Designing a nanobody against a lipocalin-like domain-containing protein

How do you grip a site built largely of loops, where oily side chains lie among polar groups? That is the problem this lipocalin-like domain-containing protein poses: covering nonpolar surface is favorable, but burying a polar group without a partner is costly.

The target: MKHVVLLLSLLLVLACSKSDDTVSPNNLIGTWRLITYCKPASSSTCMTVDVPSNKGVFITFNYAGEFNEFYENTKPVEYSFLGCFGGNYKTEGNNIRIMAACMSSMNGKLIPLLSLTGNRLVLNPYSTGEYVFIRR

The starting nanobody: EVQLVESGGGLVQPGGSLRLSCAASGFTLGSHFNSWVRQAPGKGLEWIGRIDSSGSTKYNPSLKSLVTISRDNSKNTLYLQMNSLRAEDTATYYCATEIDLGSGGGPDYWGQGTTVTVSS

In silico complex, binder last:
């Protein structure tokens, strides 16, 4: 029998210590007010909801990689983004992964980032329609 | 119809204890993830903890020594025991349930809340 010497070099790919995506964390940083959204109604449909100007649904992203959601003159049963108290986030390509402790998934929720400008943020958390924010 | 109703809130002295209840109807609590969440006046939503379908609990580390979540499946009721209450524990307390587990995105249903005031 021929001696087959196969040197399998286990190449441990040095993990990139930083996964910078096209979405800059600095552009995302701050507090955003939800103004209108398409609330899921069925698996592929939604219903447009406008948040009244006297009601506040806010999300925050900070430099420490923390996400928060908070409310002024309203509560999650009336108007909400995720309805989850904070956790962590990271940018992943043209998406934001939000990992909140109230979620059943350990990997959190991967949310498409449809638009990010200095004053406007558009997310699609349920793949059914847009959640539109303005910078506070 | 799915309903979650919190009760047991009220005025309590600092250092006191309080147990909140969340009665569910229209679904079985024990088949889902159930959470307690609170919001103090002028502050963001703060997650307290959860209990899963197996009865396993997970808590906000900053609150872990002060709170206990339990569920009585025969009464379809979720409980939050709070001890050593402080003025900063003044908040509206909500129960919430993730019914659509395929979403992974957090609670789908919320109660209307019950208010706890801690005042000397």
């Amino acid at each position: 029998m021929k001696h087959v010497v196969l040197l399998l070099s286990l190449l441990l790919v040095l993990a990139c210590s930083k996964s910078d995506d096209t979405v800059s964390p600095n552009n995302l940083i701050g507090t955003w007010r939800l103004i209108t959204y398409c609330k899921p109604a069925s698996s592929s449909t939604c219903m447009t909801v406008d948040v009244p100007s006297n009601k506040g649904v806010f999300i925050t992203f900070n430099y420490a990689g923390e996400f928060n959601e908070f409310y002024e003159n309203t509560k999650p049963v009336e108007y909400s983004f995720l309805g989850c108290f904070g956790g962590n986030y990271k940018t992943e390509g043209n998406n934001i992964r939000i990992m909140a402790a109230c979620m059943s998934s350990m990997n959190g929720k991967l949310i498409p980032l449809l638009s990010l400008t200095g004053n406007r943020l558009v997310l699609n958390p349920y793949s059914t329609g847009e959640y539109v924010f303005i910078r506070r | 119809e799915v309903q979650l109703v919190e009760s047991g809130g009220g005025l309590v002295q600092p250092g006191g204890s309080l147990r909140l209840s969340c009665a569910a109807s229209g679904f079985t609590l024990g088949s889902h993830f159930n959470s307690w969440v609170r919001q103090a006046p002028g502050k963001g939503l703060e997650w307290i903890g959860r209990i899963d379908s197996s009865g396993s609990t997970k808590y906000n580390p900053s609150l872990k020594s002060l709170v206990t979540i339990s569920r009585d499946n025969s009464k379809n009721t979720l409980y939050l025991q709070m001890n050593s209450l402080r003025a900063e524990d003044t908040a509206t307390y909500y129960c919430a349930t993730e019914i659509d587990l395929g979403s992974g995105g957090g609670p789908d249903y919320w109660g209307q809340g019950t208010t706890v005031t801690v005042s000397s």

Every structure and outcome here is computed, with no measured affinity behind it. Numbering runs sequentially along each chain, not by an antibody scheme, and substitutions are always in the binder.

At the outset, the binder's framework residues Leu45, Trp47 and Trp110 cover target Tyr71, Pro76, Val77 and Phe85. Binder Phe33 in CDR1 and Glu98 in CDR3 meet target Ser104.

1. In your opinion, does Asp100→Ile push predicted affinity up or down? Prediction: neither, it seems. This CDR3 aspartate has no steady partner. Isoleucine reaches target Ser42, but binder Glu98 loses its hydrogen bond to the backbone of target Ser104, perhaps an even trade. The starting design remains the running best.

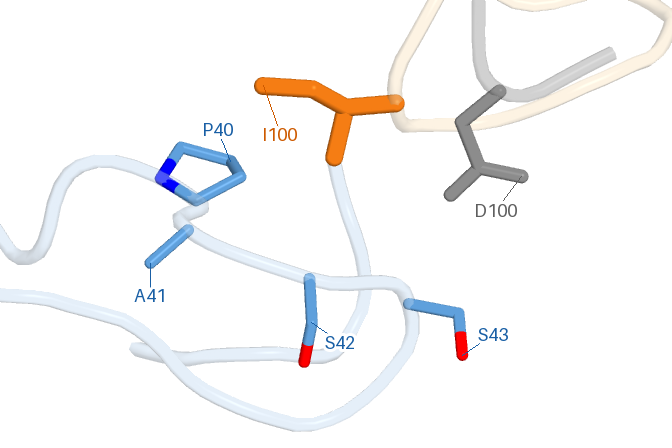
Asp100→Ile near target Ser42 and Ser43, with the old side chain gray, the new one orange and target residues blue. Only one of the repeated predictions is pictured each time, with dashes for its possible hydrogen bonds; a bond that most other predictions lack is treated as absent in the text.

2. Up, down or flat: modelled binding after Asp108→Phe? Prediction: up, by a lot. Where aspartate makes no steady contact, phenylalanine rests against target Cys84, Cys102 and Met103, and the pose shifts. A ring at this CDR3 position probably suits these sulfur-bearing, nonpolar neighbors far better than a charge does. We carry it forward.

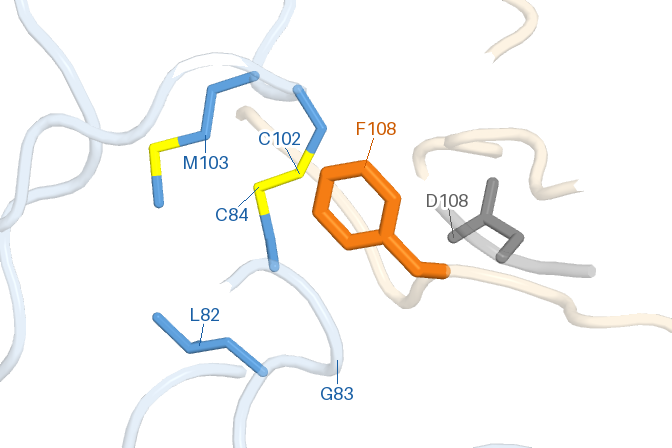
Asp108→Phe beside target Cys84, Cys102 and Met103.

3. Is computed binding worse or better with Gly106→Trp? Prediction: far worse. This CDR3 glycine grazes target Tyr126, and tryptophan, for all its bulk, only brushes that residue and target Lys109. Binder Ser103 loses its hydrogen bond to that lysine, suggesting that the large ring disturbs the loop. We keep glycine.

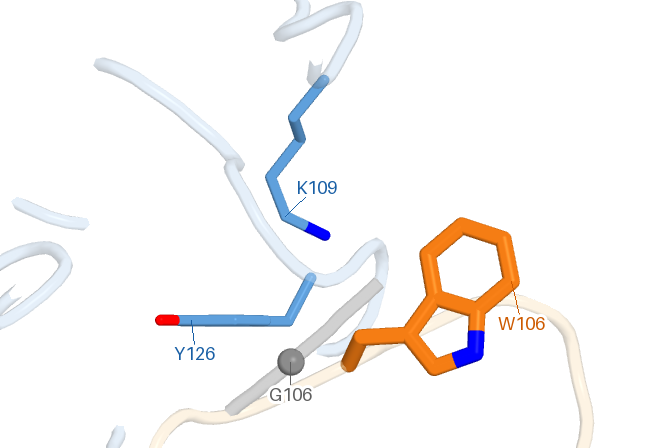
Gly106→Trp near target Lys109 and Tyr126.

4. True or false: Ser56→Gly, Leu101→Phe and Phe108→Asp together are expected to outperform the running best. Prediction: false, they underperform badly. Position 56 in CDR2 has no steady contact either way, position 101 in CDR3 leaves target Ser42 and Ser43, and position 108 abandons target Cys84, Cys102 and Met103. Step 2 makes the lost ring at 108 the likely main cause. Nothing is kept.

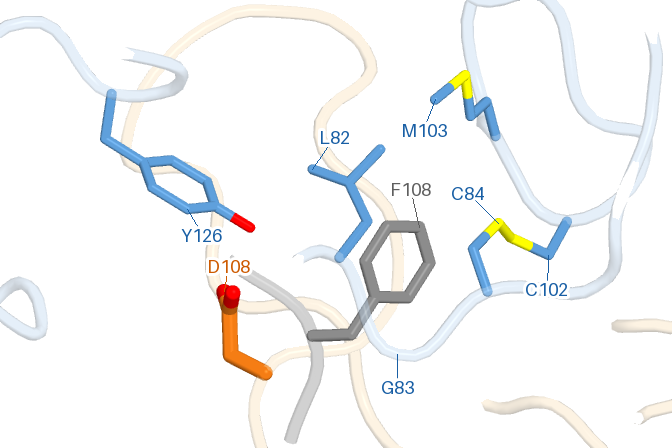
Phe108→Asp with target Cys84, Cys102, Met103 and Tyr126.

5. Is the variant with Arg50→Thr, Leu101→Phe and Gly106→Pro predicted to be the better binder? Prediction: yes, better. In CDR2, position 50 gives up hydrogen bonds to the backbone of target Ala101 and Met103, while binder position 101 again leaves the serines. Proline, however, settles against target Phe81 and Tyr126. The pose shifts, and the backbone of binder Leu45 hydrogen-bonds to target Asn68 and Glu69. This step alone cannot divide the credit, and all three substitutions go forward.

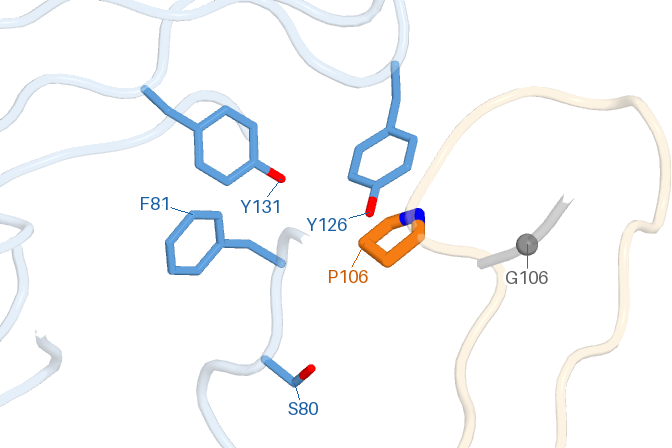
Gly106→Pro beside target Phe81 and Tyr126.

6. Do Gly104→Ala, Gly105→Glu and Pro106→Arg enhance predicted affinity over the running best? Prediction: no, they diminish it. Within CDR3, alanine skims target Lys109, glutamate leans on target Tyr126, and arginine trades proline's aromatic neighbors for a hydrogen bond to target Ser104. Losing either the proline or the glycines' backbone freedom could be responsible. We discard the set.

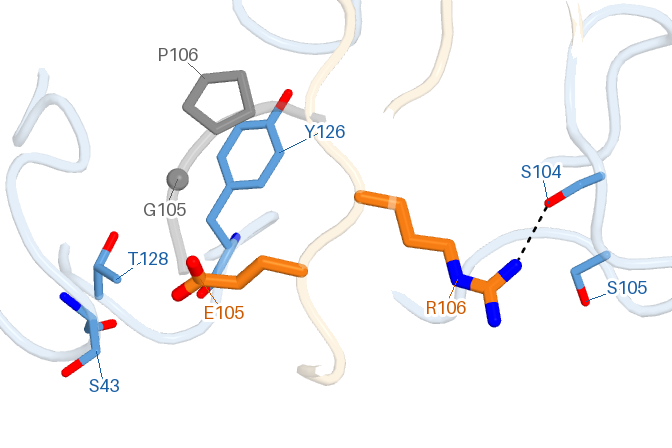
Pro106→Arg and Gly105→Glu with target Ser104, Tyr126 and Thr128.

7. Which way would you say Phe33→Thr, Ser54→Glu and Pro107→Ile push modelled affinity? Prediction: down. Threonine keeps target Ser104 but loses Met103, position 54 in CDR2 stays unengaged, and isoleucine in CDR3 touches target Pro40 as well as Tyr126. Binder Leu45 loses its hydrogen bonds to target Asn68 and Glu69. No single substitution can be blamed, and none is kept.

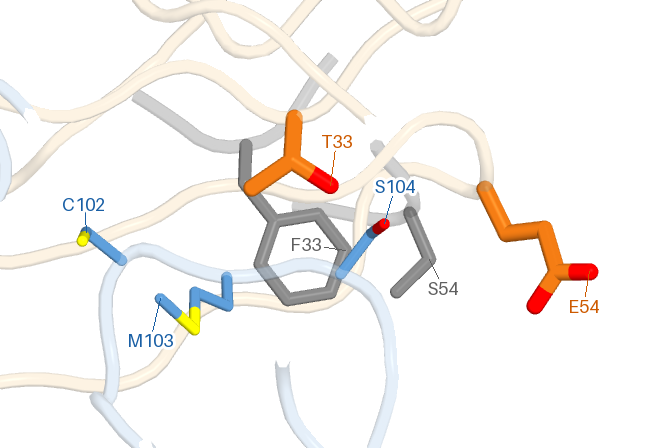
Phe33→Thr and Ser54→Glu, with target Cys102, Met103 and Ser104.

8. Up, down or flat: computed binding after Glu98→Asp? Prediction: down. Both acids lie against target Met103 and hydrogen-bond to the side chain and backbone of target Ser104, so their own contacts do not explain the drop. Binder Pro106 does lose target Phe81, hinting that the shorter side chain tugs CDR3 out of place. Glutamate stays.

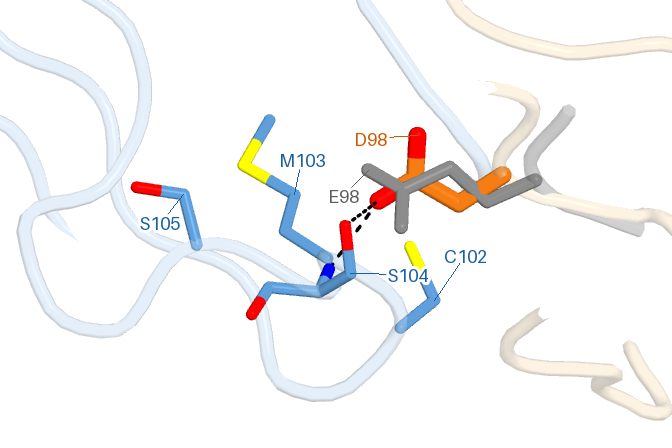
Glu98→Asp beside target Met103 and Ser104.

9. Is predicted binding worse or better with Phe33→Thr alone? Prediction: neither, about unchanged. The ring's contact with target Met103 and Ser104 gives way to light touches on Cys102 and Ser104. New hydrogen bonds may compensate, from binder Thr50 to the backbone of target Ala101 and between the backbones of binder Gly105 and target Tyr126. The running best stands.

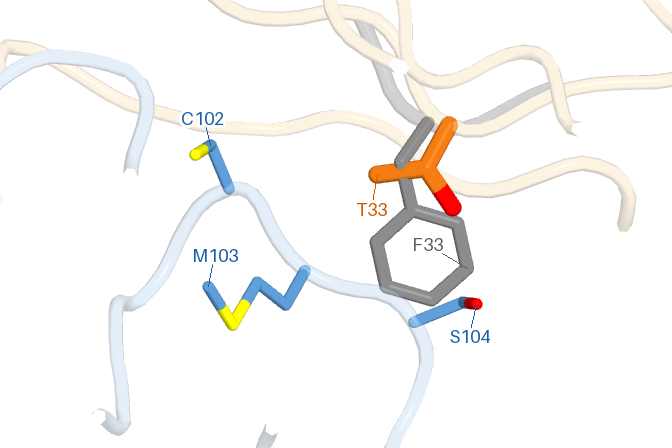
Phe33→Thr near target Cys102, Met103 and Ser104.

10. True or false: Ser35→Asp is expected to beat the running best. Prediction: false, it falls far short. This CDR1 serine just reaches target Cys102, whereas aspartate finds no steady partner. The pose shifts, breaking hydrogen bonds from binder Gln39 and Leu45 to target Tyr71 and Asn68, respectively. An unpaired charge so near nonpolar surface is a plausible cause. Serine stays.

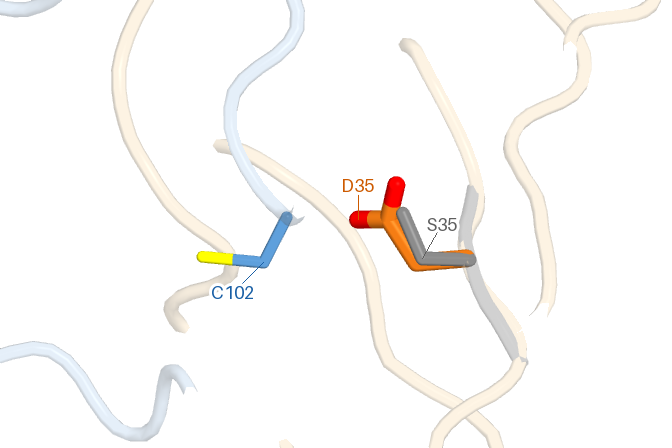
Ser35→Asp near target Cys102.

11. Is the Pro106→Gly variant predicted to be the better binder? Prediction: no, far worse. Glycine loses target Phe81 and only grazes Tyr126 and Lys109, and the pose shifts. This isolates one substitution from step 5 and shows that proline matters in this design, probably by stiffening the loop while fitting against aromatic rings. We retain it.

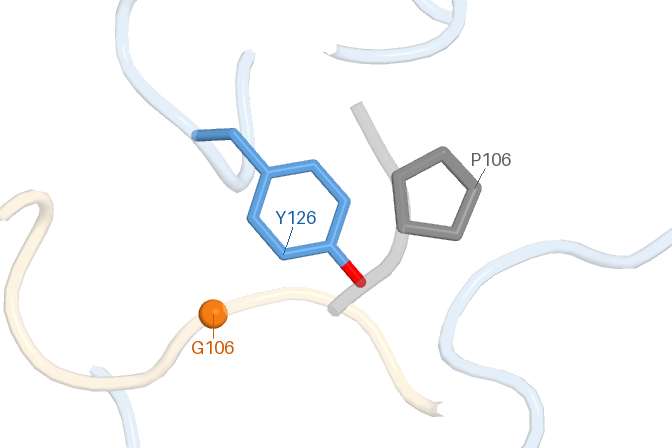
Pro106→Gly near target Tyr126.

12. Does Glu98→Ser show enhanced computed affinity over the running best? Prediction: no, greatly diminished. Serine makes only glancing contact with target Cys102 and Ser104, giving up glutamate's hydrogen bonds and its contact with target Met103. It is polar, but apparently too short to span the gap. We keep glutamate.

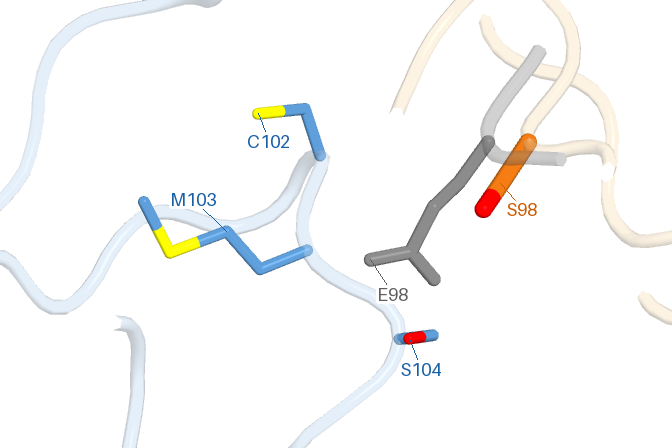
Glu98→Ser with target Cys102, Met103 and Ser104.

13. What is your view: does Phe33→Trp move predicted affinity up or down? Prediction: up. Tryptophan lies on target Met103 and Ser104, as phenylalanine does, and its broader ring may cover them more fully. Binder Gly105 gains a backbone hydrogen bond with target Tyr126, though that bond also appears in step 9 without a net gain. Tryptophan joins the running best.

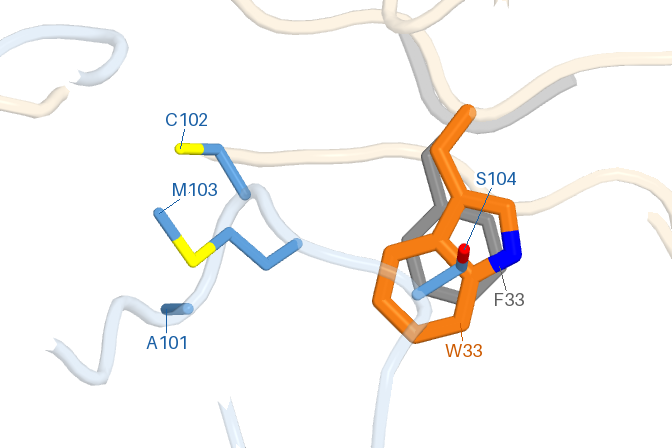
Phe33→Trp beside target Met103 and Ser104.

14. Up, down or flat: modelled binding after Glu98→Ile? Prediction: sharply down. Isoleucine contacts target Cys102 instead of Met103, and its side chain cannot hydrogen-bond to target Ser104. Taken with aspartate and serine, this suggests that the position needs both reach and a polar tip. Glutamate remains.

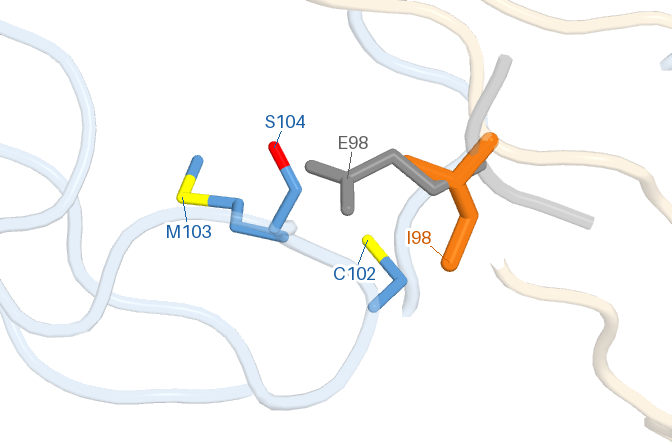
Glu98→Ile with target Cys102, Met103 and Ser104.

15. Is expected binding worse or better with Trp33→Ile, Gly105→Phe and Pro106→Ser? Prediction: much worse. Isoleucine loses target Met103. Phenylalanine spreads over target Pro40, Ser42, Ser43 and Tyr126 but lacks glycine's backbone hydrogen bond, and serine exchanges proline's contacts for a hydrogen bond to target Lys109. The new contacts apparently fail to repay the losses, though the blame cannot be divided. All three are dropped.

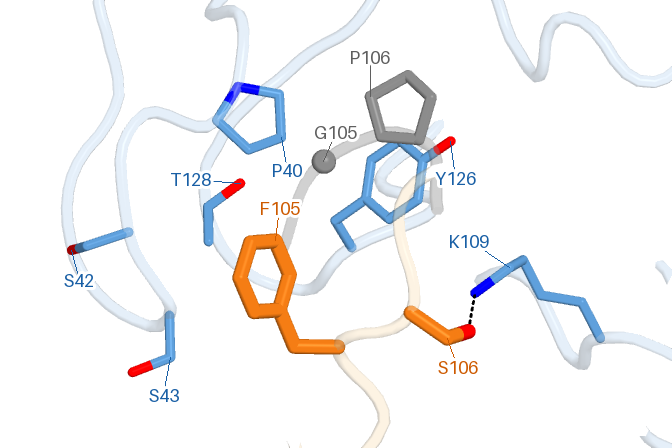
Gly105→Phe and Pro106→Ser among target Pro40, Ser42, Ser43, Lys109 and Tyr126.

16. True or false: Phe108→Tyr is predicted to outperform the running best. Prediction: false, it underperforms by a wide margin. Phenylalanine touches target Gly83, Cys84, Cys102 and Met103, while tyrosine keeps only Cys84. The added hydroxyl probably finds neither room nor a partner in this nonpolar patch. Phenylalanine stays.

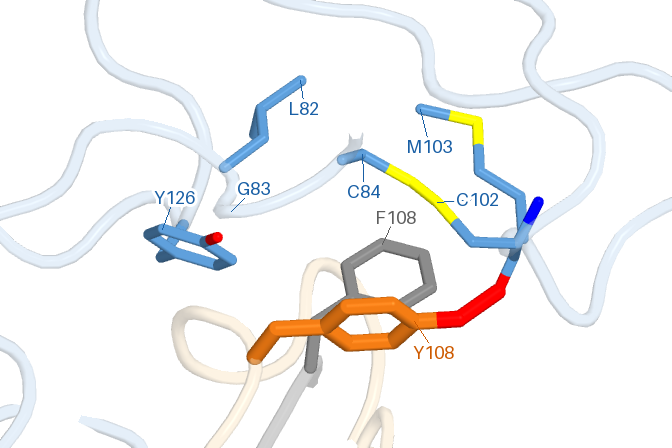
Phe108→Tyr beside target Gly83, Cys84, Cys102 and Met103.

The overall best is the design from step 13, carrying Phe33→Trp, Arg50→Thr, Leu101→Phe, Gly106→Pro and Asp108→Phe. It is predicted to bind far better than the start, with a confidently modelled interface.

Its sequence: EVQLVESGGGLVQPGGSLRLSCAASGFTLGSHWNSWVRQAPGKGLEWIGTIDSSGSTKYNPSLKSLVTISRDNSKNTLYLQMNSLRAEDTATYYCATEIDFGSGGPPFYWGQGTTVTVSS

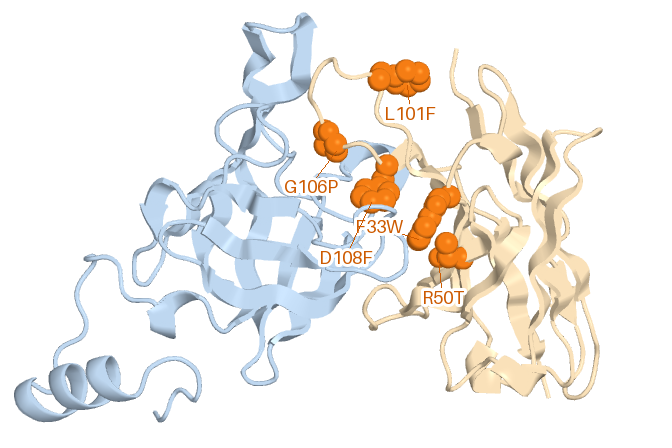
The whole final complex, with the target pale blue, the binder pale orange and side chains that differ from the start as orange spheres.

So what does this target want? Around target Cys84 and Cys102 to Ser104, the predictions favor three binder side chains: phenylalanine at 108, a broad aromatic ring at 33, and glutamate's long, hydrogen-bonding arm at 98. Against target Phe81 and Tyr126, they favor a compact, rigid proline at 106, flanked in the model by binder Gly105 and Pro107. The binder's framework completes the interface, with nonpolar contacts from Leu45, Trp47 and Trp110 and hydrogen bonds from Gln39, Leu45 and Gln112, although none of these is varied. Binder Thr50 and Phe101 are never tested alone.

The predictions disfavor aspartate at binder positions 35 and 108, an added hydroxyl at 108, a shorter or purely nonpolar side chain at 98, and giving up the proline at 106.